Client: A leucine sits in a loop among the helices of my target, an archaeal ArsR family transcriptional regulator, and my antibody Fv gathers several side chains around it.

The target is: MSRCSKENLEKIKANILRIIYDESPKAISALEIANIEVRDKEFVLKLLREMEMSNLVKNVTNKFSRKSYWAMTDQTYNKYKELL

The starting Fv is: VH: EVQLQQSGPELVQPGASVKISCKTSGYSFLWNIMHWVKQSHGKSLEWIGGIQPLLGLTSYKQSFKDKATLTVDKSSSTAYMELNSLTSEDSAVYYCATTPKPYWGQGTLVTVSA VL: DILLTQSPAILSVSPGERVSFSCRASQSVSSRLHWFQQRINGSPRLLIEYASNRASGIPSRFSGSGSGTDFTLTINSVESEDIADYYCQQKDFDTLTFGSGTKLEIK

Here is the predicted structure of the unmutated complex.
């Protein structure tokens, strides 16, 4: 069984967060994030849900979309930018 | 082993300020929100606010916006809450707690004496 | 703001009885409703997350149900160690809300 270390998971989350920042103000789909990171979409979705629960990202999926879409709020974006 | 170790009890005079600490270990500090919760004696739990430690982004319940200030020290994995202009109505136990991982500190008793 | 209303304020039951705790949200929270236990002089601990999912290490006698606005925590057969206060909680993006709590007493 392959196990991601805590450090690997944090690196992956940091990469996902940067991708979402770079796409701002446009939302980006979990599928597109998975393609950029060359990772399984369901794994990326799991991490995105954890990051939403930690107030880093927000699910902004339109009710008519088959894909999930993810974004930062303006406040989150501005704080991330300040720390770069 | 996860620990959220809060600072000890405070006995303070009305009008003073107090700063409570929550020192953490054993989990991903930056990737979990630190919340603060008030519980007056014999009363229910009341959310004060939360801070996202990676970004320093805070949110507060409206009634606490002028009462509480939340900060973190990333290098020591420690969260702080400062309560200002204390009155007897601020006497309570205060908890730090996290989401999405549901860890809780042991509580800090603050007593505001007449 | 979302209000969580818990009823009743106090439940008194005998050991071995089935007991249910009610939590009603002022607007739909979907399944984002969580249950906590707080024993006397203790910190709260998570029992049920997302309405029905038992947290790690929680005995199987605890279960949760509901979605939308009406939620129930059930203890199938109450034990003396279950004497505690029980709270429902929800998180909406950056805010938390707790219910007023229900005290469980054992006769």
């Amino acid at each position: 069984m392959s196990r991601c270390s805590k450090e690997n998971l944090e690196k992956i989350k940091a990469n996902i967060l940067r991708i979402i920042y770079d796409e701002s103000p446009k939302a980006i789909s979990a599928l597109e994030i998975a393609n950029i990171e060359v990772r399984d979409k369901e794994f990326v979705l799991k991490l995105l849900r954890e990051m939403e629960m930690s107030n880093l990202v927000k699910n902004v999926t339109n009710k008519f979309s088959r894909k999930s879409y993810w974004a930062m709020t303006d406040q989150t974006y501005n704080k991330y930018k300040e720390l770069l | 082993e996860v620990q959220l170790q809060q600072s000890g009890p405070e006995l303070v005079q009305p009008g003073a300020s107090v700063k409570i600490s929550c020192k953490t270990s054993g989990y991903s500090f930056l990737w979990n929100i630190m919340h603060w919760v008030k519980q007056s004696h014999g009363k229910s739990l009341e959310w004060i606010g939360g801070i996202q430690p990676l970004l320093g982004l805070t949110s507060y319940k409206q009634s606490f916006k002028d009462k509480a200030t939340l900060t973190v020290d990333k290098s020591s994995s420690t969260a702080y809450m400062e309560l200002n202009s204390l009155t007897s109505e601020d006497s309570a136990v205060y908890y730090c707690a996290t989401t999405p991982k549901p860890y809780w500190g042991q509580g800090t008793l603050v007593t505001v004496s007449a | 703001d979302i209000l969580l209303t818990q009823s009743p304020a106090i439940l008194s039951v005998s050991p071995g009885e089935r007991v249910s705790f009610s939590c009603r949200a002022s607007q739909s929270v979907s399944s984002r409703l969580h249950w906590f236990q707080q024993r006397i002089n203790g910190s709260p601990r998570l029992l049920i997350e997302y309405a029905s999912n038992r947290a790690s290490g929680i005995p199987s006698r605890f279960s949760g149900s509901g979605s939308g606005t009406d939620f129930t925590l059930t203890i199938n057969s109450v034990e003396s160690e279950d004497i505690a206060d029980y709270y429902c909680q929800q998180k909406d993006f950056d805010t938390l809300t707790f219910g007023s709590g229900t005290k469980l007493e054992i006769k």

How do we judge an edit?

Consultant: All structures and outcomes here are computed, with binding inferred from models of the complex rather than measured. Each step is compared with the reference, the best design so far. HC and LC mark the antibody's heavy and light chains, each numbered sequentially.

That leucine is target Leu56, contacted by HC Trp31, Gln52, Leu54 and Leu55. Nearby, HC Ser28 hydrogen-bonds to target Glu10, while HC Pro100 and LC Lys91 meet target Met53.

Client: What does HC S28I/L55Y do?

Consultant: Predicted affinity decreases sharply. The serine's bond in CDR-H1 and the CDR-H2 leucine's packing against target Leu56, Thr76 and Tyr80 are both at stake. No reliable pose emerges, so neither edit can be singled out.

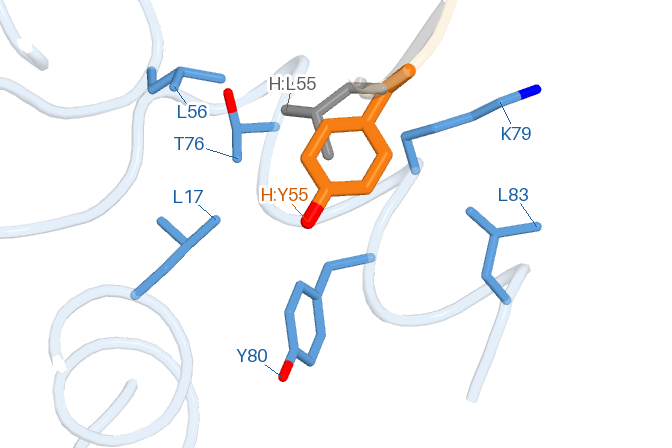
HC L55Y near target Leu56, Thr76 and Tyr80, with the old side chain gray, the new one orange and target residues blue. Each close-up shows one of several predicted models, with close polar atoms joined by dashes; only those that persist from model to model count as bonds in the text.

Client: And LC F93D?

Consultant: Predicted binding is essentially unchanged. This CDR-L3 position trades packing against target Asn55 and Thr73 for a salt bridge with Lys58. The two may be worth about the same, and phenylalanine stays.

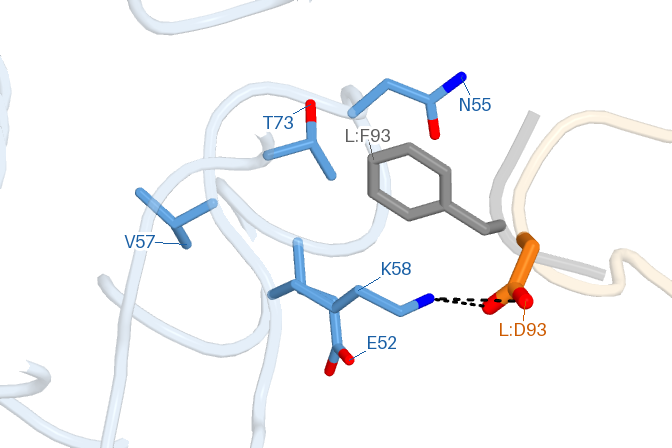
LC F93D with target Asn55, Lys58 and Thr73.

Client: What about HC S28Y/I33Q/L55K with LC D94W?

Consultant: The predicted effect is strongly negative, with no dependable pose. HC Ile33 and Leu55 ordinarily rest against the target's Ser54 to Leu56 stretch. Making both polar could be costly, though the added aromatics might also contribute.

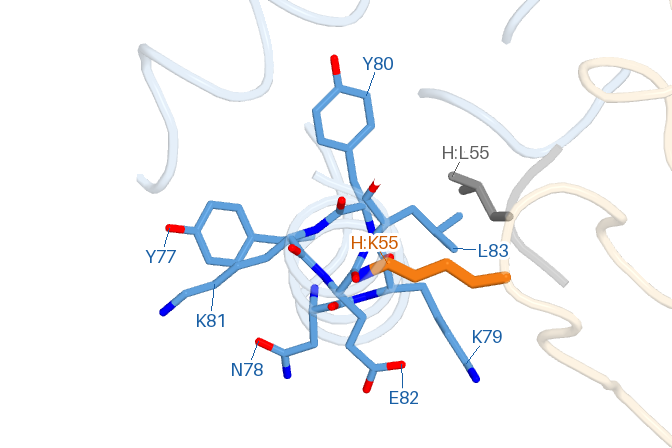
HC L55K laid onto the earlier design's pose, near target Lys79, Tyr80 and Leu83.

Client: How does HC L55I with LC R32Y fare?

Consultant: Predicted affinity increases, and this becomes the reference. Isoleucine keeps the leucine's partners and adds target Lys79 and Leu83, suggesting its branched shape suits this largely nonpolar patch. In CDR-L1, tyrosine grazes target Met53, where arginine had no steady contact. Either edit could be responsible.

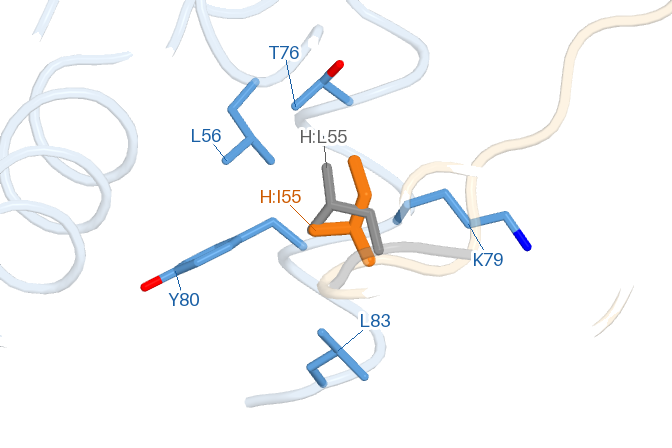
HC L55I among target Leu56, Thr76, Lys79, Tyr80 and Leu83.

Client: What happens with HC S28R?

Consultant: Predicted binding is much weaker. Arginine replaces the hydrogen bond to target Glu10 with a salt bridge and lies against Lys6. That looks attractive, so the contacts don't readily explain the loss; the neighbouring positive charge may count against it.

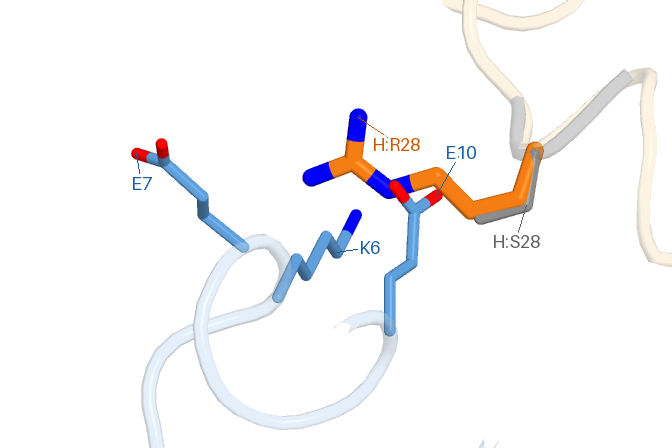
HC S28R beside target Lys6, Glu7 and Glu10.

Client: And HC Y27K with LC D94Y?

Consultant: The pair is predicted to weaken binding greatly. HC position 27 shifts from brushing target Lys6 to brushing Glu7 and Glu10, while LC position 94 remains peripheral. HC Ser28 loses its bond to Glu10, and HC Gln52 its bond to the target Ser54 backbone. A new backbone bond from HC Trp31 to Ser54 apparently cannot compensate.

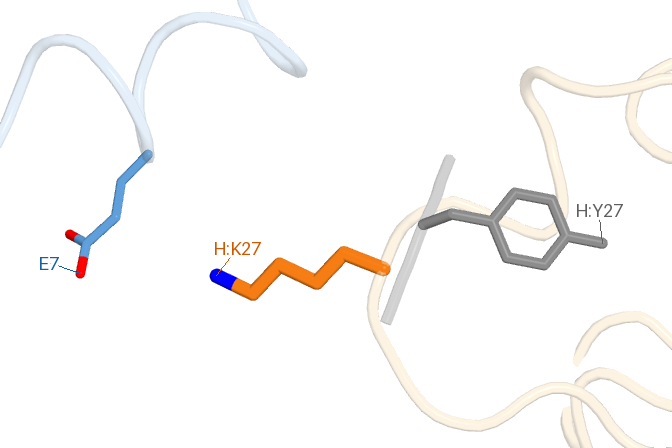
HC Y27K near target Glu7, with the old binder laid onto the new pose.

Client: What of HC L54V with LC Y32F?

Consultant: Predicted affinity decreases steeply, and the complex cannot be placed with confidence. Valine may be too short to reach target Leu56 as leucine does, but the lost tyrosine hydroxyl near target Met53 could matter too.

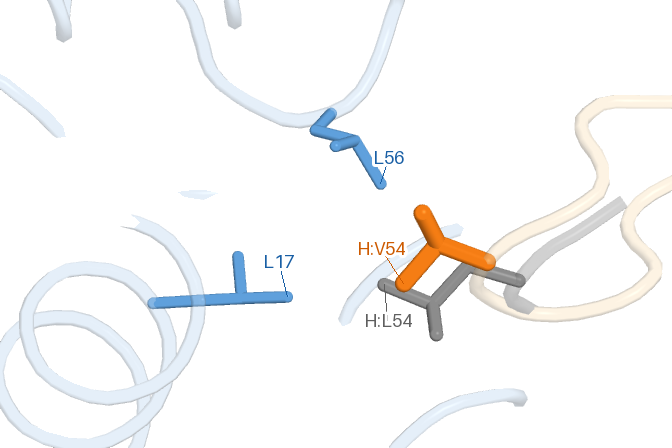
HC L54V with target Leu17 and Leu56.

Client: How about HC Y27L/W31V?

Consultant: Predicted binding is far weaker, with no trustworthy pose. HC Tyr27 only skims the target, whereas Trp31 spans target Glu10, Lys13, Ala14 and Leu56. Valine cannot cover as much as an indole ring, making it the likelier, though unproven, cause.

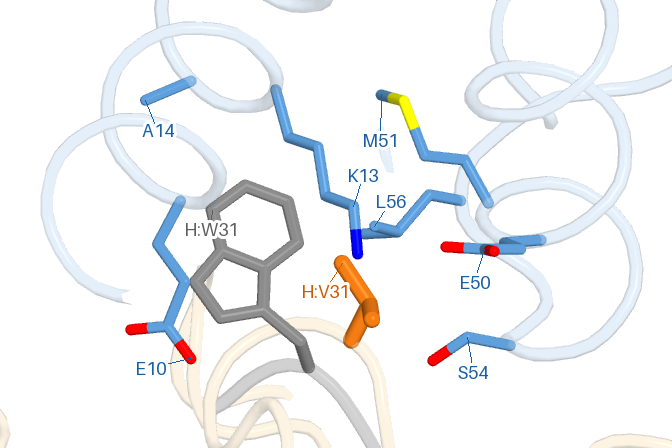
HC W31V facing target Glu10, Lys13, Ala14 and Leu56.

Client: And HC Y27R/P100I?

Consultant: The predicted effect is negative. Arginine brings a like charge close to target Lys6. In CDR-H3, isoleucine keeps proline's contact with target Met53 but loses Ser54. Despite new bonds to Ser54 elsewhere, the HC Ser28 bond to Glu10 disappears, so repulsion and rearrangement are both plausible causes.

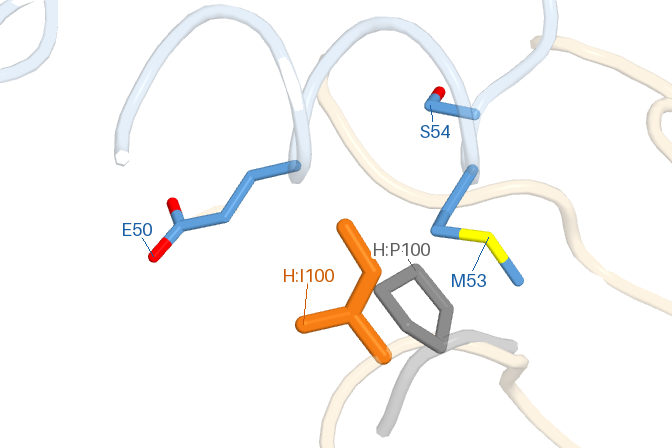
HC P100I with target Glu50, Met53 and Ser54.

Client: What does HC G56Y do?

Consultant: It is predicted to strengthen binding, and joins the reference. Glycine merely skirted target Lys79, while tyrosine lies against Leu83. The ring probably extends the nonpolar contact made by neighbouring HC Ile55.

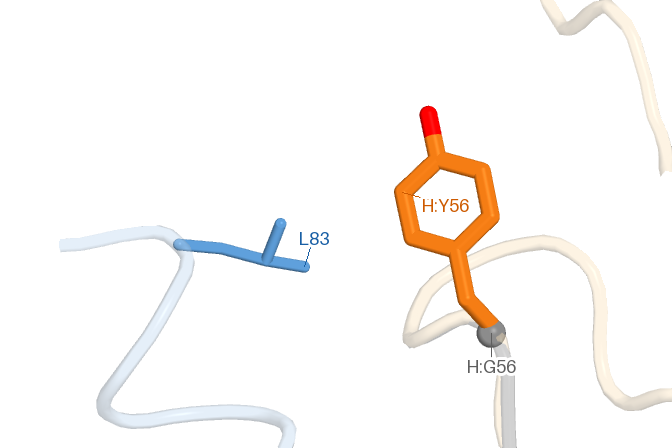
HC G56Y beside target Leu83.

Client: What about HC S28L/N32W/I33K with LC K91F?

Consultant: Predicted binding is stronger, so all four carry forward. HC Leu28 exchanges serine's hydrogen bond for packing along target Lys6, Leu9, Glu10 and Lys13, whose long side chains offer nonpolar surface. HC Trp31 now bonds to Glu10, while Trp32 only grazes target Glu50 and Ser54.

LC Phe91 keeps contact with target Met53 but gives up lysine's bonds to that backbone and to Asn55. HC Lys33 now bonds to Asn55, where isoleucine only packed. The polar duties seem to have changed hands, though no edit earns individual credit.

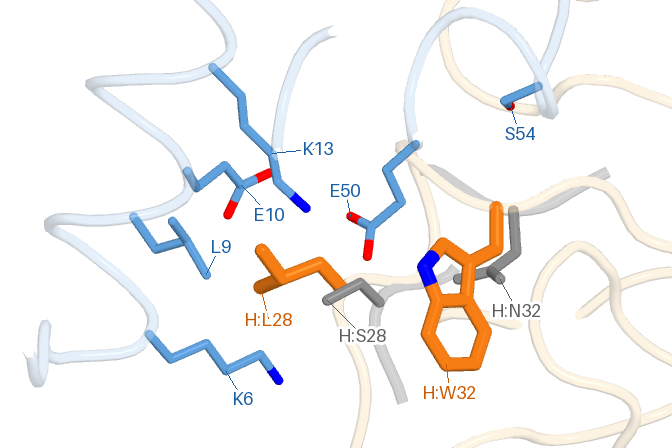
HC S28L/N32W with target Lys6, Leu9, Glu10, Lys13, Glu50 and Ser54.

Client: And HC L57R/T99D/P100L with LC F91I?

Consultant: The predicted effect is heavily negative, and no convincing pose remains. The set alters HC Leu57, which rests on target Gln75, and both HC Pro100 and LC Phe91 against Met53. It also adds a charge at HC position 99, which had no steady contact. The causes cannot be separated.

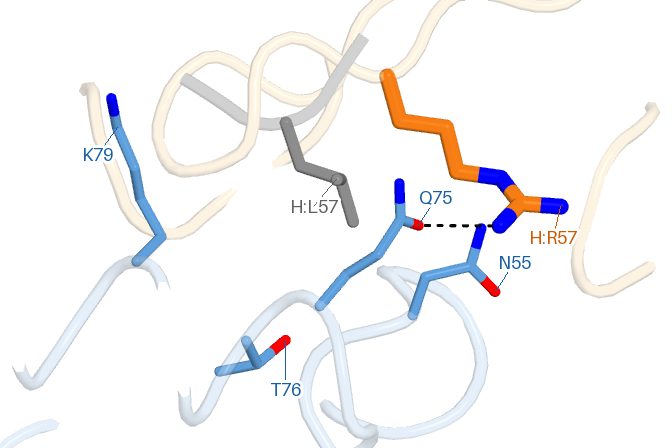
HC L57R near target Gln75, Thr76 and Lys79.

Client: How does HC I55T fare?

Consultant: Predicted affinity decreases. Threonine is branched like isoleucine but smaller and more polar, and only brushes target Leu56, Thr76, Lys79 and Leu83. HC Leu54 picks up target Leu17 and Tyr80, but the bonds from HC Trp31 to Glu10 and HC Lys33 to Asn55 go. Branching alone seems insufficient.

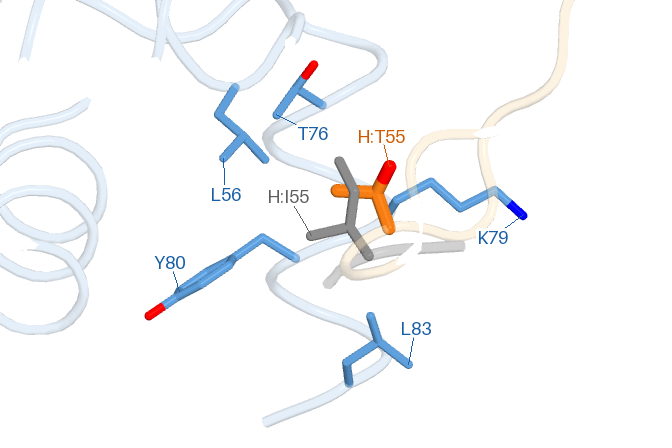
HC I55T among target Leu56, Thr76, Lys79, Tyr80 and Leu83.

Client: And HC I55Q?

Consultant: This is predicted to weaken binding severely, leaving the pose uncertain. An amide is presumably a poor substitute for isoleucine against target Leu56, Tyr80 and Leu83, since burying it demands hydrogen-bond partners.

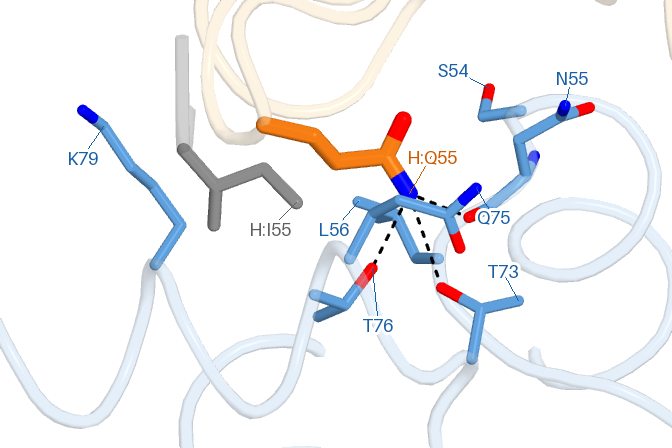
HC I55Q near target Leu56, Thr76 and Lys79.

Client: What about HC W32Y/Q52V/P102L with LC F91K?

Consultant: Predicted affinity decreases markedly. HC Tyr32 gains a hydrogen bond to target Glu50, but Val52 cannot keep glutamine's bond to Ser54. LC Lys91 meets target Met53 without regaining its original bonds, and HC position 102 still makes no steady contact. HC Lys33 loses its Asn55 bond, Leu54 its Leu56 contact and Ile55 its Tyr80 contact, suggesting a loosened core.

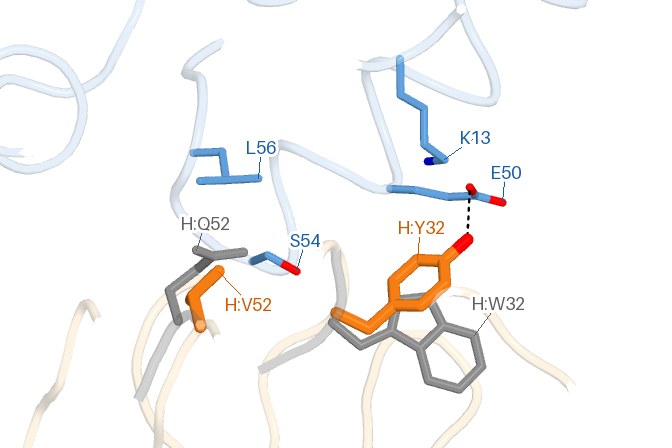
HC W32Y/Q52V with target Glu50, Ser54 and Leu56.

Client: Which design comes out best overall?

Consultant: The one carrying HC S28L/N32W/I33K/L55I/G56Y and LC R32Y/K91F. Its predicted binding is far stronger than the starting design's, with a confidently modelled interface.

Its sequence is: VH: EVQLQQSGPELVQPGASVKISCKTSGYLFLWWKMHWVKQSHGKSLEWIGGIQPLIYLTSYKQSFKDKATLTVDKSSSTAYMELNSLTSEDSAVYYCATTPKPYWGQGTLVTVSA VL: DILLTQSPAILSVSPGERVSFSCRASQSVSSYLHWFQQRINGSPRLLIEYASNRASGIPSRFSGSGSGTDFTLTINSVESEDIADYYCQQFDFDTLTFGSGTKLEIK

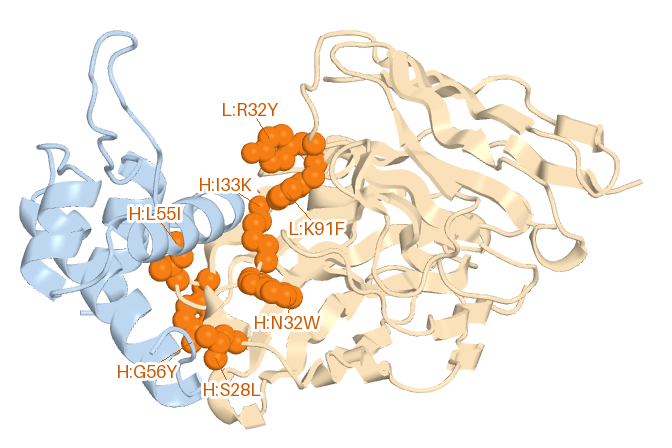
The whole final complex, with the target pale blue, the binder pale orange and side chains that differ from the start as orange spheres.

Client: So what does this target want?

Consultant: The predictions favor nonpolar coverage from target Leu56 to Leu83, with isoleucine at HC 55 and tyrosine at HC 56, the positions best supported by single edits. Evidence from combined edits and contacts favors keeping HC Leu54, the broad ring of HC Trp31, and HC Leu28 along the Lys6 to Lys13 helix.

Around target Met53, the favored design places HC Pro100 and the aromatics LC Tyr32, Phe91 and Phe93. Target Ser54 and Asn55 take hydrogen bonds, supplied by HC Gln52 and Lys33.

The predictions argue against polar side chains at HC 55 and positive charges near target Lys6, and more tentatively against shrinking HC Trp31 or Leu54. A new salt bridge alone is no reason to expect stronger binding here.